Interviewer: The target is a bacterial ABM domain-containing protein.

Target sequence: MEHKVFVYVWEFIVKRAKQKDFEKAYGPQGEWVKLFSQGKGYLGTELHQDQVNPRRYITIDYWRSRQDRDTFRSTFAHEFQRLDALCESFTVQEKFLGDFDCFTNRLPSCQ

Starting nanobody, numbered sequentially: QVQLQESGGGLVQPGGSLRLSCAASGRVENIYKMSWFRQAPGKEREFVAVATKLGGLTFYADSVQGRFTVSRDDAKNTVYLQMNSLKPEDTAVYYCAIRQYGPSGRFRQYWGQGTQVTVSA

In silico complex, binder last:
């Protein structure tokens, strides 16, 4: 069965000394997932580490719809901005890669 | 679009102080954080400090905690970095950065061109 969900993607270059802190915050049991889980329509997050440059990471955040993600960001704006600012110390570079429609043959398992 | 103008860099002796400024102009609505980074010759750029709009929160790199203070003047769309007790290892080009959050989740990030800070005897 094919499913369409909304995703957005970030790329990070992480400071070597802060890789463990970054992985803790951005990983599947991290503070970002805890925050996003309070949003209606949140489906899950993937953290990918580049096998060639281990300081390069991609996050993919899954939402039922763009509207649910936008509602979350407005409802939790203060908490989002606090965590975003706190985490800036872990990275050398952060790049927003875009918003996407994700066509997939599997349901996201996160709730 | 946003233009950033940094100022306040210079040469100072160890133990001295400098105050950096970064003024944003242009389409400055919805700037939600303003940050300082620095880059020394031969090193990668590193985070120094950030100030948020909501809640007025500030965060600092460990190497500058207690010596540097970031602040904002929202009426002027300006961020400041007060640098006290300067050390030779603080020598770097200091960059201002801002992030705007727009509708529909789009982000825009702008960087200044940098201002040199040199700490030497």
């Amino acid at each position: 069965m094919e499913h369409k969900v909304f995703v957005y993607v970030w790329e990070f270059i992480v400071k070597r000394a802060k890789q463990k802190d970054f992985e803790k915050a951005y990983g599947p049991q991290g503070e970002w997932v805890k925050l996003f889980s309070q949003g209606k329509g949140y489906l899950g997050t993937e953290l990918h580490q580049d096998q060639v440059n281990p300081r390069r990471y991609i996050t993919i955040d899954y939402w039922r719809s763009r509207q649910d993600r936008d509602t979350f960001r407005s409802t939790f704006a203060h908490e989002f901005q606090r965590l975003d600012a706190l985490c800036e110390s872990f990275t050398v570079q952060e790049k927003f890669l875009g918003d996407f429609d994700c066509f997939t043959n599997r349901l996201p398992s996160c709730q | 679009q946003v233009q950033l103008q940094e100022s306040g860099g210079g040469l100072v002796q160890p133990g001295g102080s400098l105050r950096l400024s970064c003024a944003a102009s242009g389409r400055v609505e919805n700037i939600y954080k303003m940050s300082w980074f620095r880059q020394a010759p031969g090193k990668e750029r590193e985070f120094v400090a950030v100030a948020t709009k909501l809640g007025g929160l500030t965060f600092y790199a460990d190497s500058v905690q207690g010596r540097f203070t970031v602040s904002r003047d929202d009426a002027k769309n300006t961020v400041y970095l007060q640098m006290n007790s300067l050390k030779p290892e603080d020598t770097a080009v200091y960059y201002c950065a801002i992030r705007q959050y727009g509708p529909s989740g789009r982000f825009r990030q702008y960087w200044g061109q940098g201002t040199q800070v040199t700490v030497s005897a």

Designer: All structures and binding effects here are computed predictions, with no experimental measurements behind them.

Interviewer: Is the mutant with phenylalanine in place of the binder's Leu54 predicted to be a stronger binder?

Designer: No, a weaker one. Leucine at this CDR2 position rests against the target's Ala77, His78 and Gln81. Phenylalanine keeps the latter two but loses Ala77, so a flat ring may fit this helical surface less well than a branched chain. The starting sequence remains the working design.

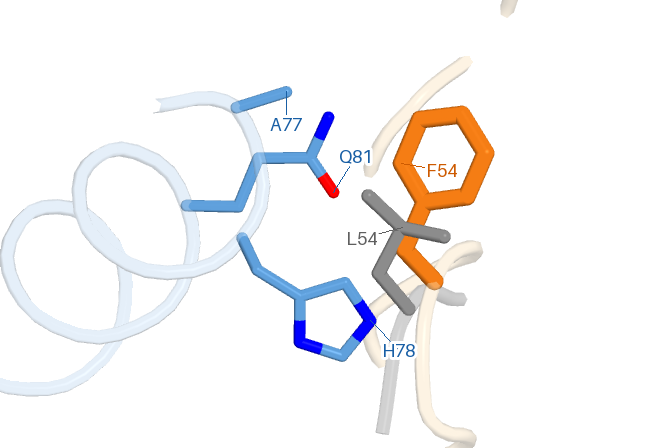
Phenylalanine in place of Leu54 beside the target's Ala77, His78 and Gln81, with the old side chain gray, the new one orange and target residues blue. Here and below, any dashes link polar atoms that lie close in one sampled model; the text follows the consensus of the predictions, so the two can differ.

Interviewer: Say what asparagine in place of Arg99, in CDR3, does to the predicted interaction.

Designer: Nothing notable; it holds. Arginine lies against the target's Trp10 and forms salt bridges with Asp84 and Glu94, while asparagine makes no lasting contact. The binder's Tyr32 also loses its hydrogen bond to Asp84, though Tyr101 gains one to the target's Asp70. The contacts don't explain why so much can go at so little cost. Arg99 stays.

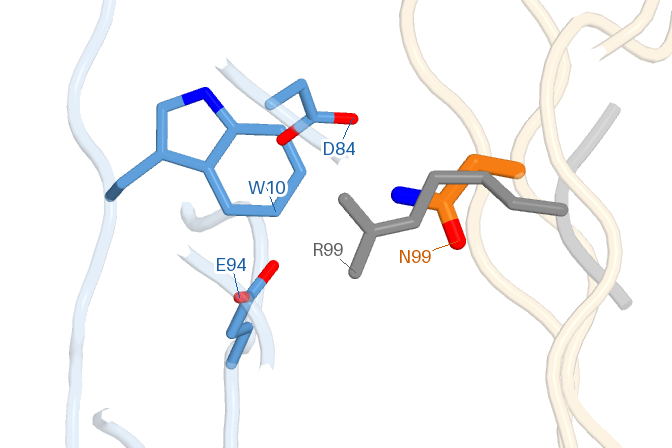
Asparagine in place of Arg99, with the target's Trp10, Asp84 and Glu94.

Interviewer: Would proline in place of Phe107, also in CDR3, be expected to bind less well than the working design?

Designer: No, better. Phenylalanine touches the target's Trp10, Arg73, Phe80 and Phe96. Proline keeps only Trp10 and Phe96, and the binder's Tyr32 now meets Phe80. Proline's compact ring often sits well against aromatic side chains, and it restricts the backbone, which may steady the loop. This mutant becomes the working design.

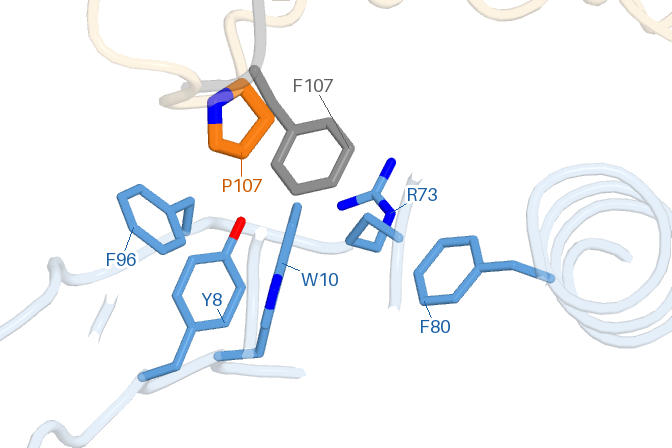
Proline in place of Phe107, with the target's Tyr8, Trp10, Arg73, Phe80 and Phe96.

Interviewer: Tell me plainly whether tyrosine in place of Lys33 helps or harms predicted binding.

Designer: It harms it greatly. This CDR1 lysine pairs its positive charge with the target's Asp84 and Glu88. Tyrosine lies against both, and against Ala85, but cannot form salt bridges. The binder's Tyr32 also loses its hold on Asp84, while Tyr101 trades a hydrogen bond to the target's Arg73 for one to Asp84. Covering two acids without a balancing charge is probably costly, so Lys33 stays.

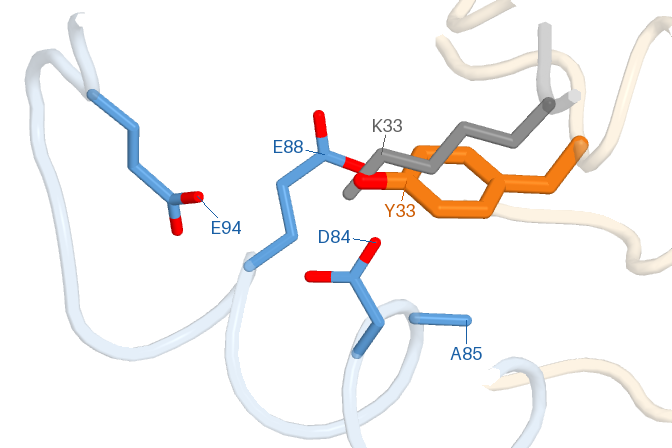
Tyrosine in place of Lys33, with the target's Asp84, Ala85, Glu88 and Glu94.

Interviewer: Does isoleucine in place of Tyr101, in CDR3, give a stronger binder in the predictions?

Designer: No, it binds about as well. Tyrosine hydrogen-bonds to the target's Arg73, which isoleucine only grazes, and the binder's Tyr32 loses its contacts with the target's Phe80 and Asp84. None of these seems essential. The working design is unchanged.

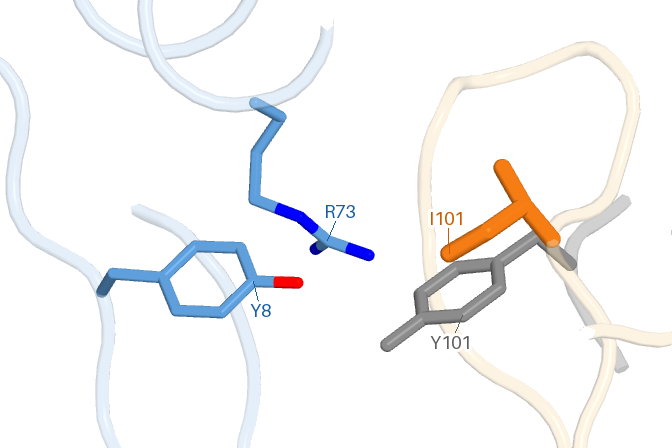
Isoleucine in place of Tyr101, with the target's Tyr8 and Arg73.

Interviewer: What does threonine in place of Gly105 do to the modelled interaction?

Designer: Very little. In the working design, this CDR3 glycine has no consistent contact with the target, and threonine just brushes the target's Tyr8 and Arg66. There seems to be room for a small side chain but little for it to grip. We keep glycine.

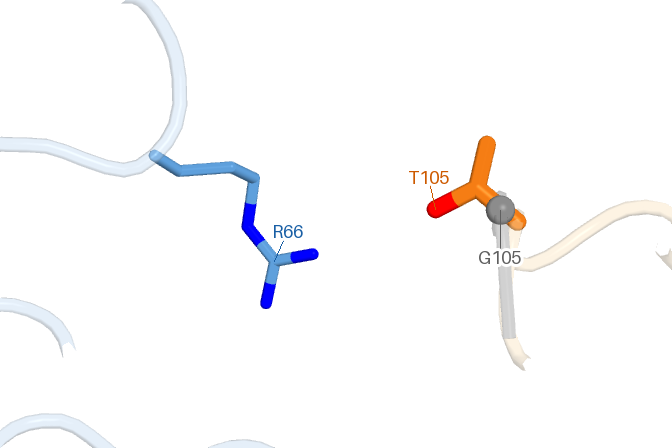
Threonine in place of Gly105, with the target's Arg66.

Interviewer: With aspartate in place of Tyr101, would predicted binding fall below that of the working design?

Designer: No, it would be about the same. A salt bridge to the target's Arg73 replaces tyrosine's hydrogen bond. Opposite charges attract, but they also give up favorable contact with water when they pair, which may cancel the benefit here. Tyr101 remains.

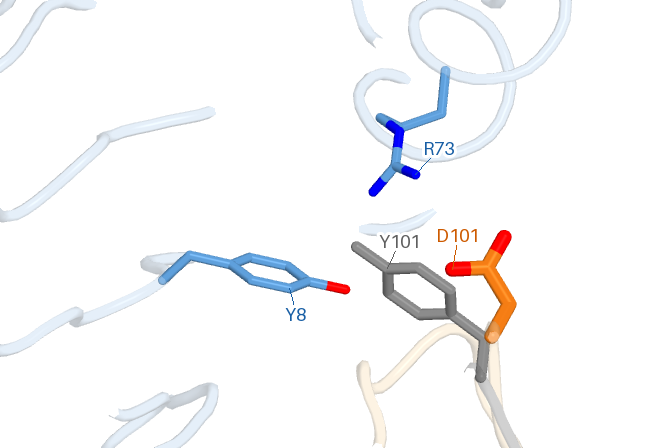
Aspartate in place of Tyr101, with the target's Tyr8 and Arg73.

Interviewer: Is phenylalanine in place of Arg99 expected to help or harm binding?

Designer: To harm it. The ring still meets the target's Trp10, but the salt bridges to Asp84 and Glu94 vanish. New contacts from the binder's framework Glu44 to the target's Lys15 and the backbone of Arg16 don't make up for the change. Since asparagine loses the same bridges without penalty, the likelier problem is a bulky, nonpolar ring beside two acids. We keep arginine.

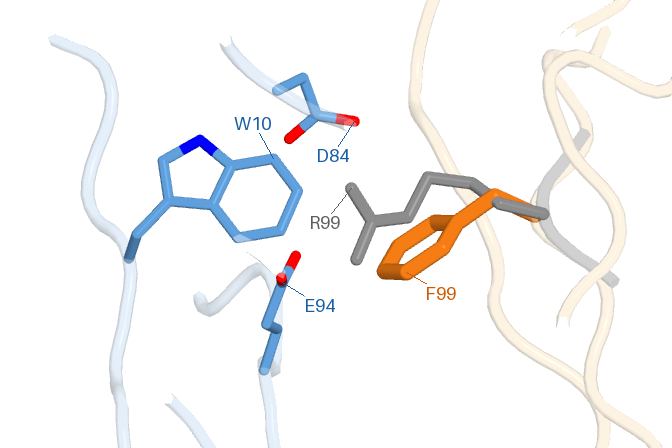
Phenylalanine in place of Arg99, with the target's Trp10, Asp84 and Glu94.

Interviewer: Is the mutant with aspartate in place of Leu57, in CDR2, a stronger binder as modelled?

Designer: Yes, stronger. Leucine simply leans on the target's Arg82. Aspartate keeps that contact and adds a salt bridge to it and a hydrogen bond to the target's His78, so a small polar group seems to suit this spot better. Elsewhere, the binder's Asp62 gains a salt bridge to the target's Lys18, and Tyr32 exchanges its contacts with Phe80, Gln81 and Asp84 for a backbone hydrogen bond with Gln81. Asp57 joins Pro107 in the working design.

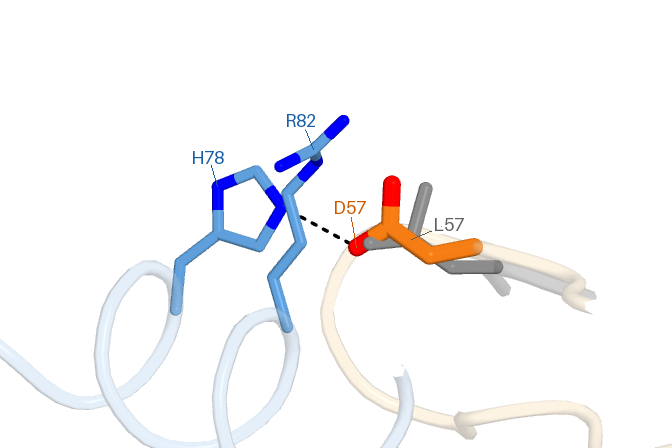
Aspartate in place of Leu57, with the target's His78 and Arg82.

Interviewer: Say how phenylalanine in place of Tyr101 affects the computed interaction.

Designer: It holds about steady. In the current working design, tyrosine rests on the target's Arg73 and Phe80. Phenylalanine, which lacks only the hydroxyl, keeps Arg73 alone, with small shifts in the binder's contacts around the target's Gln81 and Glu88. The hydroxyl appears dispensable, but removing it gains nothing, so tyrosine stays.

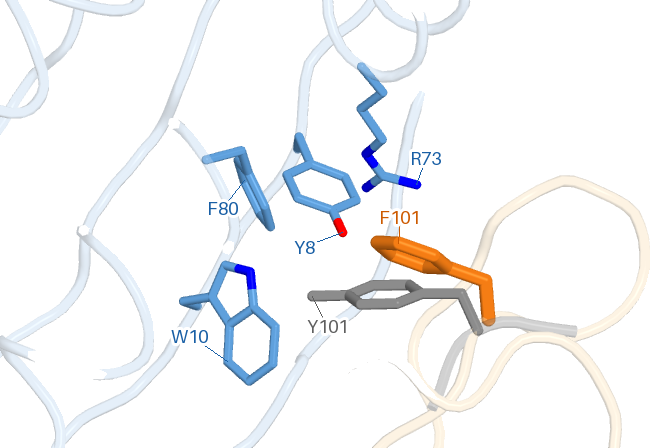
Phenylalanine in place of Tyr101, with the target's Tyr8, Trp10, Arg73 and Phe80.

Interviewer: Would leucine in place of Phe59 be predicted to bind less well than the working design?

Designer: Yes, less well. This CDR2 ring spans the target's Arg82, Ala85 and Leu86, whereas leucine reaches only the latter two. The binder's Asp57 also stops resting against Arg82, and Asp62 loses its bridge to the target's Lys18, although Tyr32 regains a hydrogen bond to Asp84. The broader ring probably covers this stretch of helix better and may help position Arg82. Phe59 is retained.

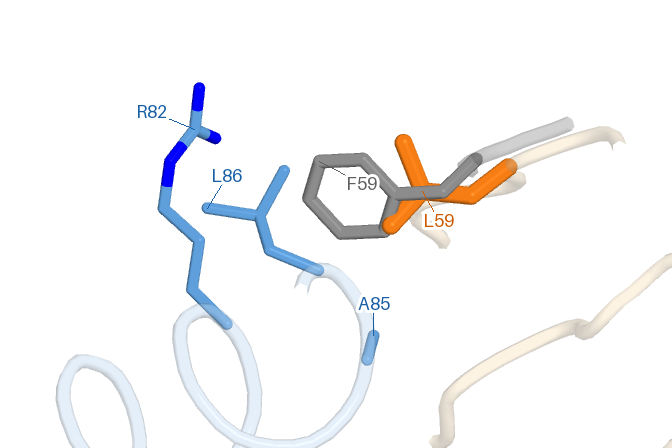
Leucine in place of Phe59, with the target's Arg82, Ala85 and Leu86.

Interviewer: Plainly, does alanine in place of Pro107 help or harm the modelled binding?

Designer: It harms it. Proline touches both Trp10 and Phe96 on the target's strands, and alanine only Trp10. Losing the ring removes nonpolar surface and frees the backbone, and either could matter. Proline stays.

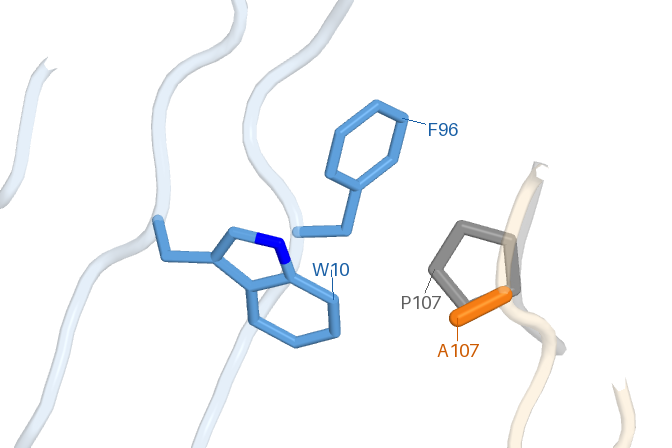
Alanine in place of Pro107, with the target's Trp10 and Phe96.

Interviewer: Is methionine in place of Tyr101 expected to make a stronger binder?

Designer: No, it binds about as well. Tyrosine's contacts with the target's Arg73 and Phe80 dwindle to a faint touch on Arg73. Contacts around the target's Gln81 shift, and the binder's Asp62 loses its bridge to Lys18. With aromatic, aliphatic and acidic residues all faring alike, position 101 seems to contribute little. The working design keeps tyrosine.

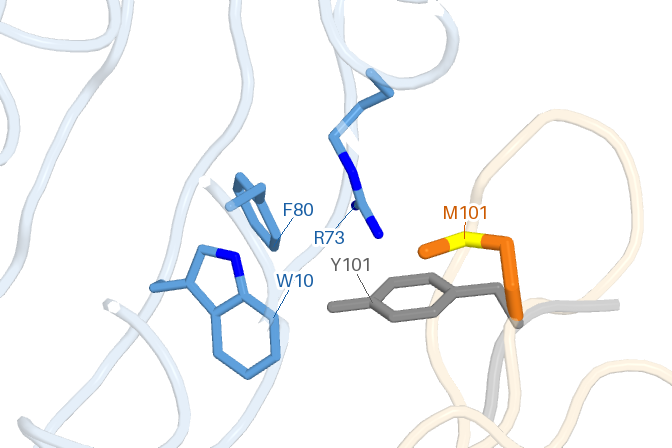
Methionine in place of Tyr101, with the target's Trp10, Arg73 and Phe80.

Interviewer: Say what threonine in place of Pro107 does to the interaction in the predictions.

Designer: It loosens it. Threonine touches the target's Trp10 and Phe96 just as proline does, so reaching both is not enough. Next door, the binder's Arg106 loses its salt bridge to the target's Asp99, though it also escapes an unfavorable approach to Arg66. With phenylalanine, alanine and threonine all behind proline, I infer that its ring shape or backbone constraint matters. Pro107 is kept.

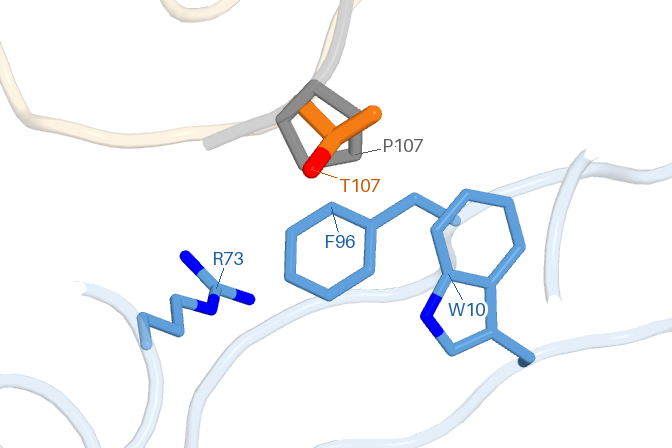
Threonine in place of Pro107, with the target's Trp10, Arg73 and Phe96.

Interviewer: Would valine in place of Lys53, in CDR2, leave predicted binding weaker than the working design's?

Designer: No, it would be stronger. Lysine and valine alike hardly reach the target's Gln81, so direct contacts don't explain the gain. The binder's Tyr32 and Leu54 now settle against Gln81, while Tyr32 loses its backbone hydrogen bond there. Valine may help by seating its neighbors differently, but that is tentative. Val53 enters the working design.

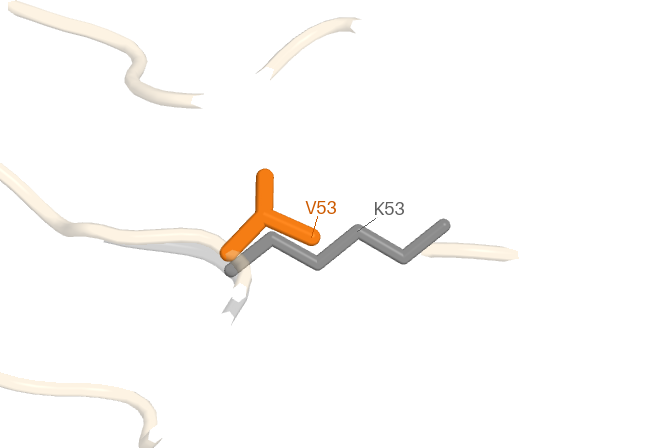
Valine in place of Lys53, with no target residue near enough to be drawn.

Interviewer: Tell me whether asparagine in place of Asp57 helps or harms computed binding.

Designer: Neither, really. Asparagine still lies against the target's Arg82 but lacks aspartate's salt bridge to it and the hydrogen bond to His78. That tempers the earlier explanation: the advantage over leucine may come from being small and polar more than from those particular bonds. We keep aspartate.

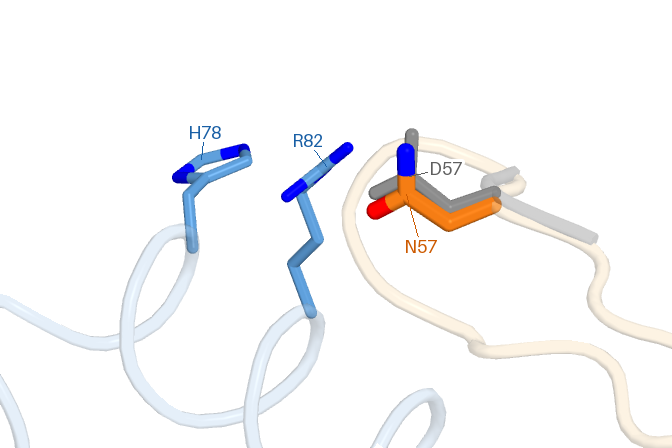
Asparagine in place of Asp57, with the target's His78 and Arg82.

Interviewer: Which design comes out best overall?

Designer: The one with valine in place of Lys53, aspartate in place of Leu57 and proline in place of Phe107. It is predicted to bind far better than the starting nanobody, and its interface is modelled with confidence.

Final sequence: QVQLQESGGGLVQPGGSLRLSCAASGRVENIYKMSWFRQAPGKEREFVAVATVLGGDTFYADSVQGRFTVSRDDAKNTVYLQMNSLKPEDTAVYYCAIRQYGPSGRPRQYWGQGTQVTVSA

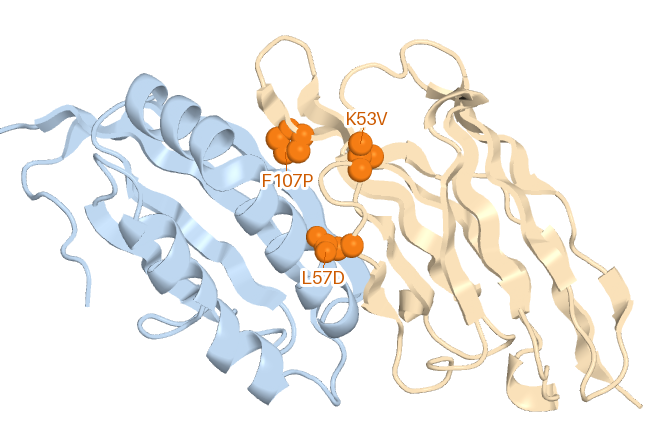
The whole final complex, with the target pale blue, the binder pale orange and the side chains that differ from the start as orange spheres.

Interviewer: What does this target want from a binder?

Designer: Along the target's helical surface, the predictions favor a positive charge at binder position 33, facing Asp84 and Glu88, and a broad aromatic ring at 59, over Arg82, Ala85 and Leu86. They also favor leucine at 54 against Ala77, His78 and Gln81, a small polar residue at 57 beside Arg82, and valine over lysine at 53. Against the target's Trp10 and Phe96, they favor proline at 107.

The binder's framework also meets the target, with Phe37 and Phe47 on Glu88 and with Glu44, Glu46 and Asp62 paired with Arg55, Lys15 and Lys18 respectively, though no mutation tests these. Binder positions 101 and 105 tolerate the changes tried, and 99 accepts arginine or asparagine.

The predictions argue against aromatic rings at 54 and 99, shrinking Phe59 to leucine, giving up Pro107 and, above all, replacing Lys33 with an uncharged ring beside the target's two acids.